The target was a ThuA domain-containing protein from Microbacterium ulmi.

Target sequence: MLILSGSGRYADPWHPFAATSAIVAGLLADRGLAVEVSEDVEERLADLDDVDLLIVNAGDPVRHDPAPSDAIPAARAGLVRFAGRGGGILGLHAASASLRHIPEWSELLGGAWITGRSMHPEIGETVIAVTDVPHPVTAGLTEIATFDERYSHLDRRADVDVLAVHTHDGIEQPVVWAKGHESRARTVYSALGHDERAYVSPAVQRLVVQAAAWALRDPS

Starting binder sequence: MKIEEKKEQVKKNFKKQIKTAFEDRVKAMKEALKQIDDFPDELINFLFANVVFMKKGDEETERKFMKAFLKLKEKYPDVDVSLLVPSKV

Backbone model:
Amino acid sequence: MLILSGSGRYADPWHPFAATSAIVAGLLADRGLAVEVSEDVEERLADLDDVDLLIVNAGDPVRHDPAPSDAIPAARAGLVRFAGRGGGILGLHAASASLRHIPEWSELLGGAWITGRSMHPEIGETVIAVTDVPHPVTAGLTEIATFDERYSHLDRRADVDVLAVHTHDGIEQPVVWAKGHESRARTVYSALGHDERAYVSPAVQRLVVQAAAWALRDPS
Amino acid sequence: MKIEEKKEQVKKNFKKQIKTAFEDRVKAMKEALKQIDDFPDELINFLFANVVFMKKGDEETERKFMKAFLKLKEKYPDVDVSLLVPSKV
Repeated sequence: MLILSGSGRYADPWHPFAATSAIVAGLLADRGLAVEVSEDVEERLADLDDVDLLIVNAGDPVRHDPAPSDAIPAARAGLVRFAGRGGGILGLHAASASLRHIPEWSELLGGAWITGRSMHPEIGETVIAVTDVPHPVTAGLTEIATFDERYSHLDRRADVDVLAVHTHDGIEQPVVWAKGHESRARTVYSALGHDERAYVSPAVQRLVVQAAAWALRDPS
Repeated sequence: MKIEEKKEQVKKNFKKQIKTAFEDRVKAMKEALKQIDDFPDELINFLFANVVFMKKGDEETERKFMKAFLKLKEKYPDVDVSLLVPSKV
């Protein structure tokens, strides 16, 4: 498993990506899963041959520079090959705004943060409701209580299973979803994970572990 | 149920570790700020660029804010700026 951790053009002033990447790595290592963390986001994407699960915990490079780096063509090709061979994907929090120079990313993730549309209320205590959709990712969860940002008005594609929601502005807001069929990569997105406080929640910890296991095609 | 008790103990131990990690980062940030004798240009530029971005909210002011952030992190990598500015994402 590989965690891409926001750094350089994938860092921002709001997210402690190094700290939250280390927490996610620790959760998975406690389950006996070998985890690499890399801050070389685009360079590492170009070579995913030894990776079975790609975890993205990184920010929006367009906030730094609208122009793609010279590494993007190889990174794009590597990601497309990875998905084409059934590689698993887990996107965390800011991942819906990440990899913007790779046009395939939003379809692979099943949605996106939309600049100028998507928003969140101030960070705080929150309760996310698990939907009626039965799924291994949310097995044993009915709600997810944590301290986090409630991402709202995300783009969500029609081909995802919505697993958890909150209500904002009187509108149901999908914030956890899964995508995957027999012939395609398994993907989970969770909008949770702003900082360490989000991961204090046992429900968030369970969600992350179950999402990784399902995306790996590990029968847990 | 021995198995269920072990699962609960692991959850409790990890919850404590994560809470401690956040508190340690807050403490480390406070100690790093105490090492700043003057108001360095990188901190002033970061705070000013944030105010301008928060007021205008356009792509150009955002890019300037991100450049100021990266310059500040380069010189003061232990300063946790996430506690100094409101979140936008």

All structures and binding outcomes here were computed, and none was checked by experiment.

## Design 1: M66L

With M66L, the binder was predicted to hold the target about as tightly as the starting sequence, which remained the working design. Met66, in the binder's fourth helix, lay against the target's Pro13, Trp14, Arg63 and His64, and leucine reached the same residues. A branched hydrocarbon apparently covered these rings and the arginine stem as well as methionine did.

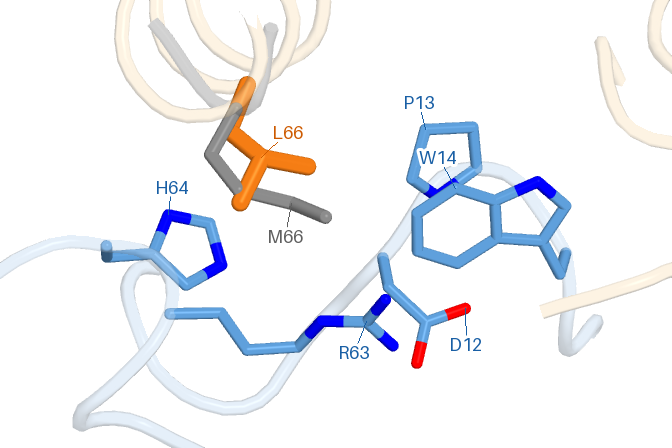
M66L near target Asp12, Pro13, Trp14, Arg63 and His64, with the old side chain gray, the new one orange and target residues blue. These views use one predicted model apiece and draw its polar contacts as dashes; some don't hold up in repeat predictions, and the text doesn't count them.

## Design 2: M66N

M66N in the binder was expected to lower affinity sharply, and it was dropped. No reliable bound arrangement emerged, so there were no new contacts to inspect. Given that leucine was tolerated, the likely problem was placing a short, polar amide where a nonpolar side chain had covered the target's Pro13 and Trp14.

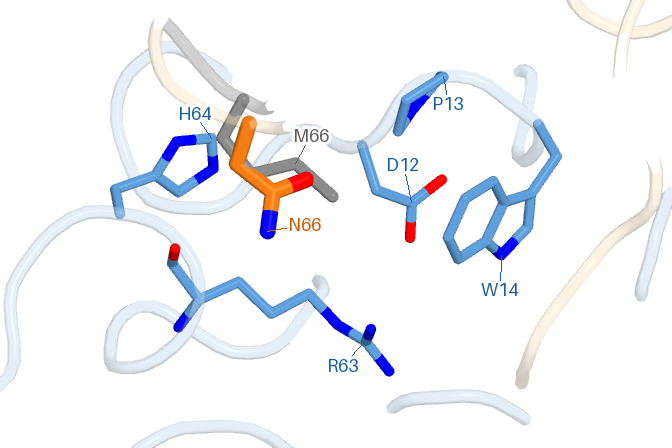
M66N with target Asp12, Pro13, Trp14, Arg63 and His64.

## Design 3: V85M/S87V

The predicted outcome of V85M/S87V for target engagement was essentially no change, and neither mutation was kept. In the binder's C-terminal loop, Met85 settled against the target's Pro13 and Trp14, which valine had only grazed. Val87 gave up serine's contact with target Trp14 and its hydrogen bond to Glu149, touching Glu122 instead. Binder Val89 also lost its backbone hydrogen bond to target His120. Gains and losses may have cancelled.

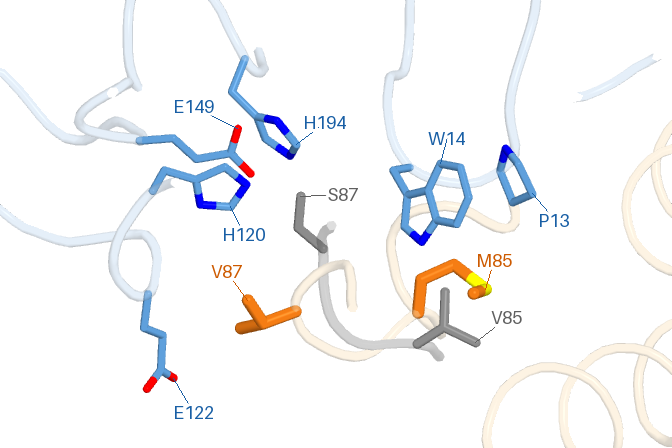
V85M/S87V with target Pro13, Trp14, His120, Glu122, Glu149 and His194.

## Design 4: S82R

When S82R was introduced, predicted binding improved, and this became the working design. Ser82, in the same binder loop, had touched the target's Trp14 and made a backbone-to-backbone hydrogen bond with Pro13. Arginine lost that bond but stayed against Trp14, reached Pro16 and formed a salt bridge with Glu196. Its long stem and charged tip suited a place where rings border acidic residues, which probably outweighed the lost Pro13 bond and the loss of another between binder Val89 and target His120.

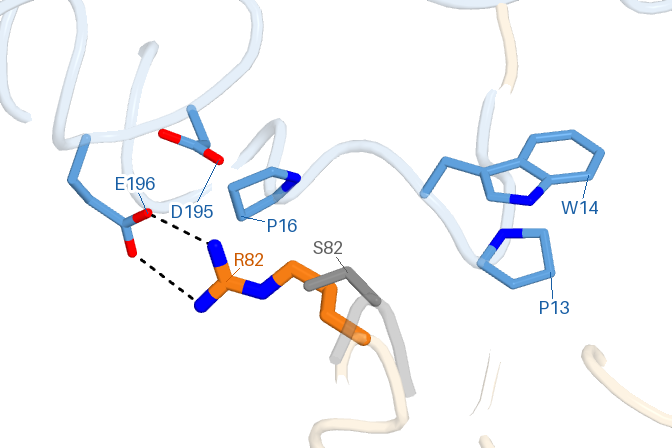
S82R with target Pro13, Trp14, Pro16, Asp195 and Glu196.

## Design 5: F22P

With F22P, the binder was predicted to be much tighter than the working design, and the mutation was carried forward. Phe22, in the loop before the binder's second helix, had touched the target's Glu196 and Arg197 at the start but by now had no consistent partner. Proline rested against target Glu122. Binder Asp24 gained a salt bridge with target Arg197, while binder Ser87 gained contact with Trp14 and a hydrogen bond to Glu149. Changes so widely spread suggested that replacing the aromatic ring let the binder seat differently.

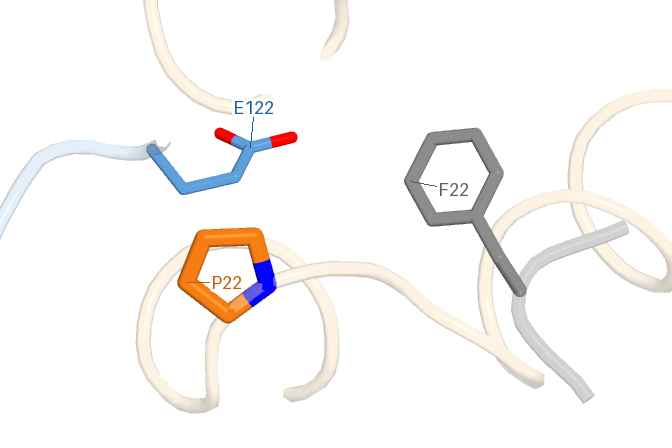
F22P with target Glu122, the old binder superimposed on the new pose.

## Design 6: T61S

T61S was expected to leave affinity intact and was not adopted. Neither threonine nor serine at this position in the binder's fourth helix made lasting contact with the target, so removing a methyl group probably mattered little to the interface.

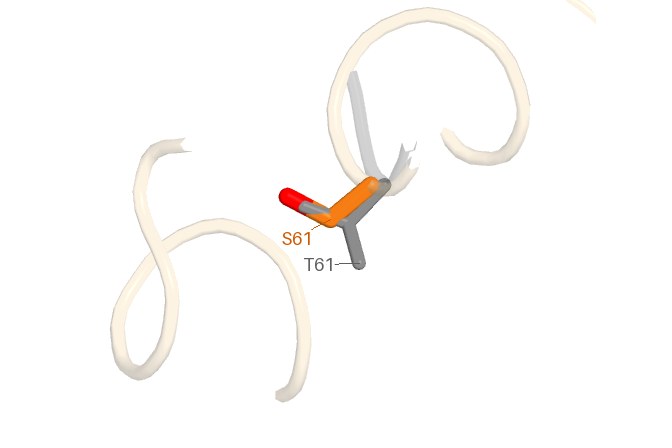
T61S, with no target residue near enough to be drawn.

## Design 7: K88Y

For K88Y, the computed effect on engagement was negligible, and lysine stayed. Both side chains, near the binder's C-terminus, lay against the target's Trp14, and both residues hydrogen-bonded through the backbone to target Arg63. Other contacts were traded: binder Arg82 and Ser87 gained backbone hydrogen bonds, for example, while Pro86 lost one. An aromatic ring seemed able to stand in for lysine's stem, with no need for the charge.

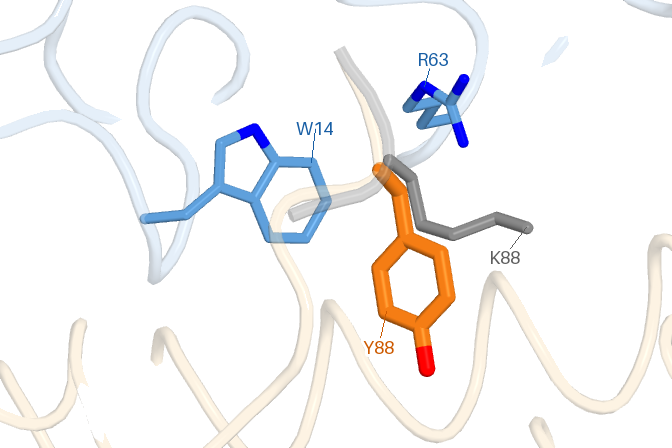
K88Y with target Trp14 and Arg63.

## Design 8: E62R

Introducing E62R into the working design weakened predicted binding, so it was set aside. Glu62, in the binder's fourth helix, had formed a salt bridge with the target's Arg63. Arginine still touched that residue but replaced the ion pair with neighboring positive charges, a plausible source of the penalty. Binder Met66 also lost contact with target Asp12, and binder Val89 with His15 and Ala94.

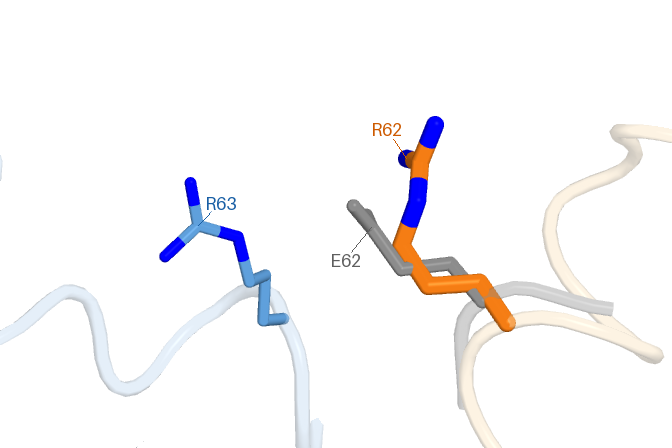
E62R with target Arg63.

## Design 9: L70G

The L70G binder was modelled as on par with the working design, which was retained. Leu70, further along the fourth helix, had rested against the target's Gly8 and His64, whereas glycine had no regular partner. Those contacts appeared dispensable, even when replaced by a residue that generally destabilizes helices.

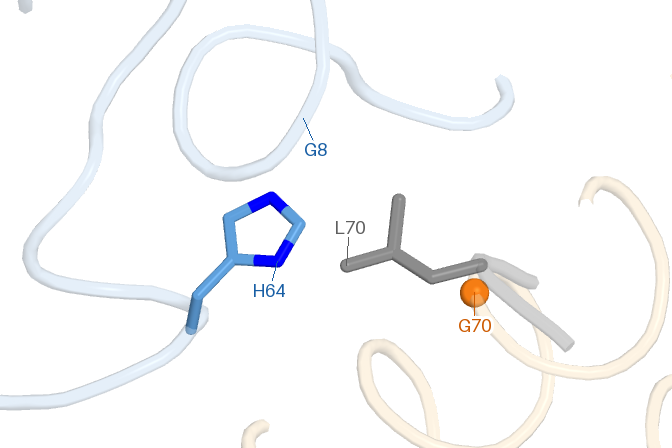
L70G with target Gly8 and His64.

## Design 10: R25N/S87D

R25N/S87D was expected to preserve affinity, and the pair was not taken forward. Neither arginine nor asparagine at position 25, in the binder's second helix, consistently engaged the target in this comparison. Asp87 kept serine's contact with target Trp14 but exchanged the hydrogen bond to Glu149 for one to His120, leaving its negative charge close to Glu149. The salt bridge from binder Asp24 to target Arg197 also disappeared. The new bond may have offset these costs, though the mutations were not tested separately.

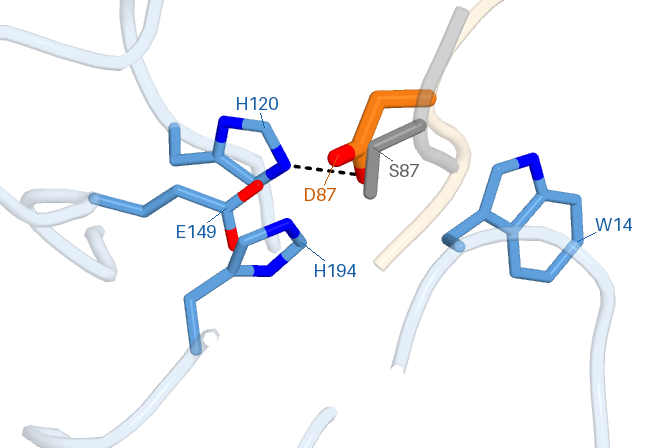
S87D with target Trp14, His120, Glu149 and His194.

## Design 11: L70A

The predicted result of L70A was no real change in engagement, and leucine remained. Like glycine, alanine gave up the contacts with the target's Gly8 and His64, and binder Met66 also lost touch with target Asp12. Both truncations suggested that the interface did not depend on a large side chain here.

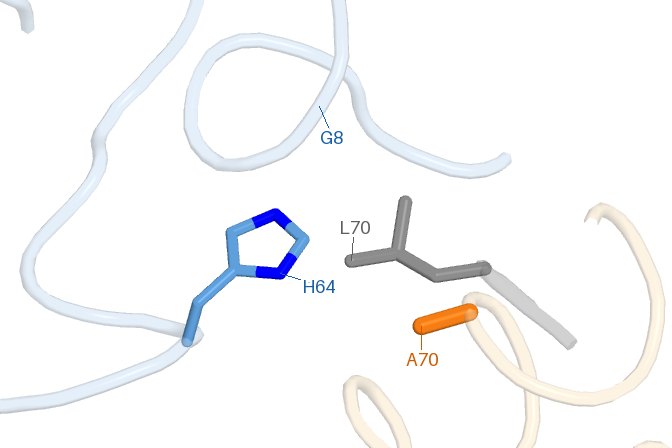
L70A with target Gly8 and His64.

## Design 12: P22K

When P22K was introduced, modelled binding was essentially unchanged, and proline was kept. Lysine lay against the target's Glu122 as proline had, without forming a salt bridge. Since a flexible side chain served equally well, the earlier gain probably owed more to removing phenylalanine, or to reaching Glu122, than to proline's rigidity.

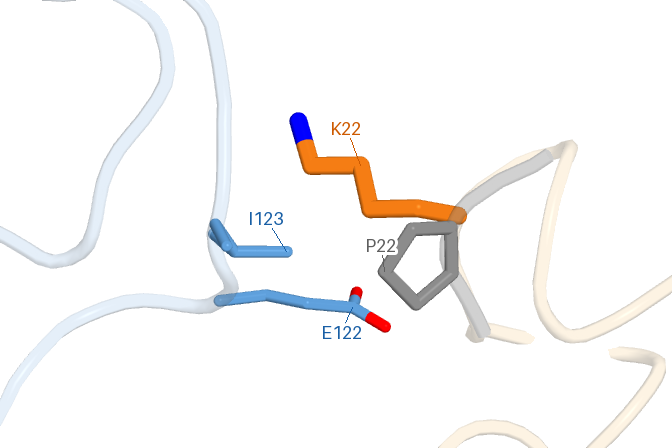
P22K with target Glu122 and Ile123.

## Design 13: E74K/L83F

With E74K/L83F, the binder was predicted to be tighter, and both mutations entered the working design. Position 74, in the binder's fourth helix, had no stable target contact with either charge. Phe83, in the C-terminal loop, just brushed the target's Arg197, where leucine had no steady partner, and binder Val89 lost contact with target Trp113. These contacts did not explain the gain, and neither mutation could be credited alone.

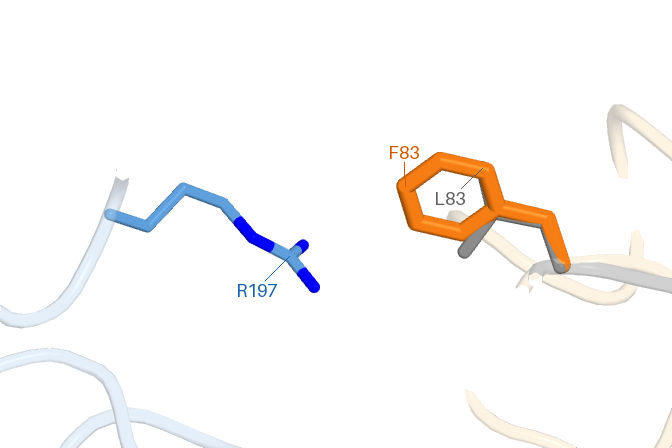
L83F with target Arg197.

## Design 14: K88A

K88A in the binder was expected to reduce affinity greatly and was discarded. Alanine still touched the target's Trp14, but the backbone hydrogen bond to target Arg63 was gone. Binder Phe46 and Phe65 lost contact with target Pro13, and binder Met66 with Trp14. New contacts elsewhere, including a salt bridge from binder Glu59 to target Arg100, did not compensate. Since tyrosine had been tolerated, a large side chain at 88 probably helped hold the tail and neighboring helices in place.

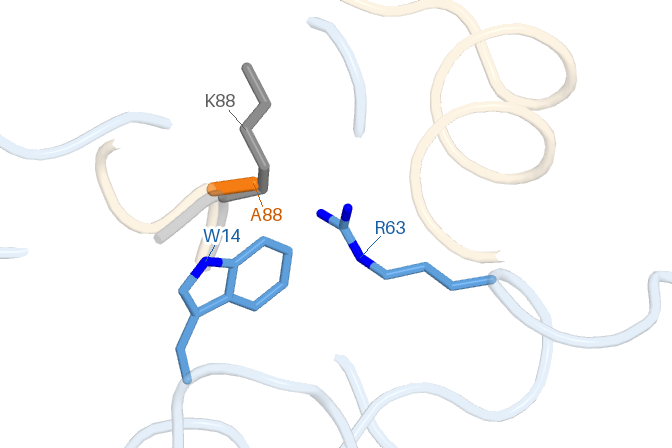
K88A with target Trp14 and Arg63.

## Design 15: R82S

The computed outcome of R82S was a large loss of engagement, so arginine stayed. In the working design, Arg82 lay along the target's Trp14 and Pro16 and formed salt bridges with Asp195 and Glu196. Serine only skimmed Pro13 and Trp14 and reached neither acid. This reversal supported the view that arginine's reach and charge mattered, even with the later mutations present.

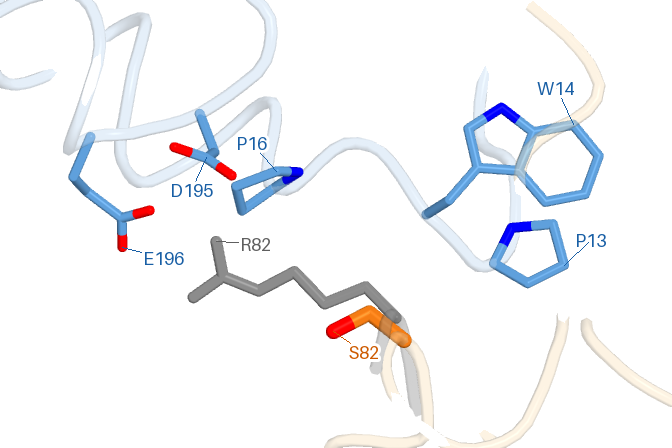
R82S with target Pro13, Trp14, Pro16, Asp195 and Glu196.

## Design 16: E62W/M66H

When E62W/M66H was introduced, predicted binding was much weaker, and the pair was rejected. Trp62 touched the target's Trp14 and Arg63 but could not keep glutamate's salt bridge, although binder Glu59 formed one with that arginine. His66 hydrogen-bonded to target His64 while losing methionine's contacts with Pro13 and Trp14. Binder Lys88 also lost its backbone bond to target Arg63. A polar residue failing to cover the rings would fit the M66N result, but tryptophan's share of the loss could not be separated.

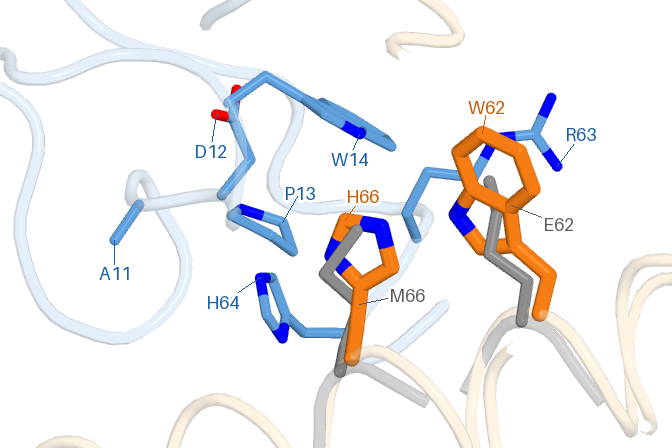
E62W/M66H with target Ala11, Asp12, Pro13, Trp14, Arg63 and His64.

## Design 17: E62Q

The E62Q binder was predicted to be about as tight as the working design, and glutamate was retained. Glutamine stayed against the target's Arg63 and replaced the salt bridge with a hydrogen bond. Binder Val89 left that arginine and touched target Trp113 and Tyr151. Taken with E62R, this suggested that a neutral hydrogen-bonding partner was sufficient at 62, while a positive charge was unfavorable.

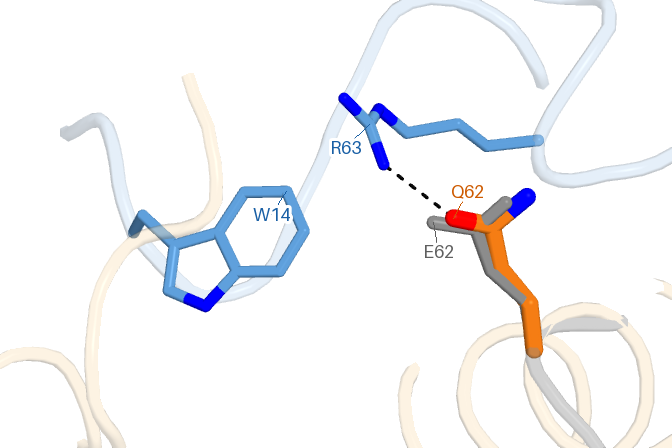
E62Q with target Trp14 and Arg63.

## Final design and target preferences

The best design overall carried F22P/E74K/S82R/L83F. It was predicted to bind much better than the starting binder, with a confidently modelled interface.

Final binder sequence: MKIEEKKEQVKKNFKKQIKTAPEDRVKAMKEALKQIDDFPDELINFLFANVVFMKKGDEETERKFMKAFLKLKKKYPDVDVRFLVPSKV

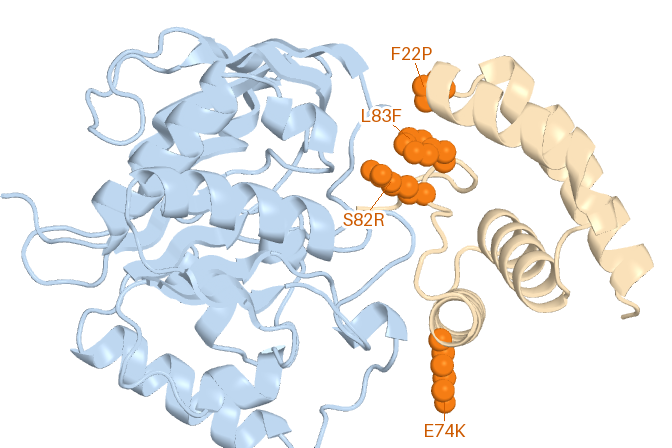
The whole final complex, with the target pale blue, the binder pale orange and side chains that differ from the start as orange spheres.

The predictions favored a binder that enclosed the target's Pro13 and Trp14 in nonpolar surface. Binder Phe46, Phe65, Met66, Phe69 and Val81 supplied much of it, although only Met66 among them was varied. Position 66 suited methionine or leucine, and position 88, also against Trp14, needed a large side chain such as lysine or tyrosine.

Around that center, the predictions favored arginine at binder position 82, spanning the target's Trp14 and Pro16 to reach Asp195 and Glu196, and glutamate or glutamine at 62, facing target Arg63. At 22, beside target Glu122, proline was preferred to phenylalanine, and lysine did as well as proline. Lys74 and Phe83 were supported only as a pair. Position 70 tolerated truncation and 61 accepted serine, while 25, 85 and 87 tolerated the paired changes tried.

The choices to avoid, on these predictions, were asparagine at 66, the combination of Trp62 and His66, arginine at 62, phenylalanine at 22, and shortening the side chain at 82 or 88.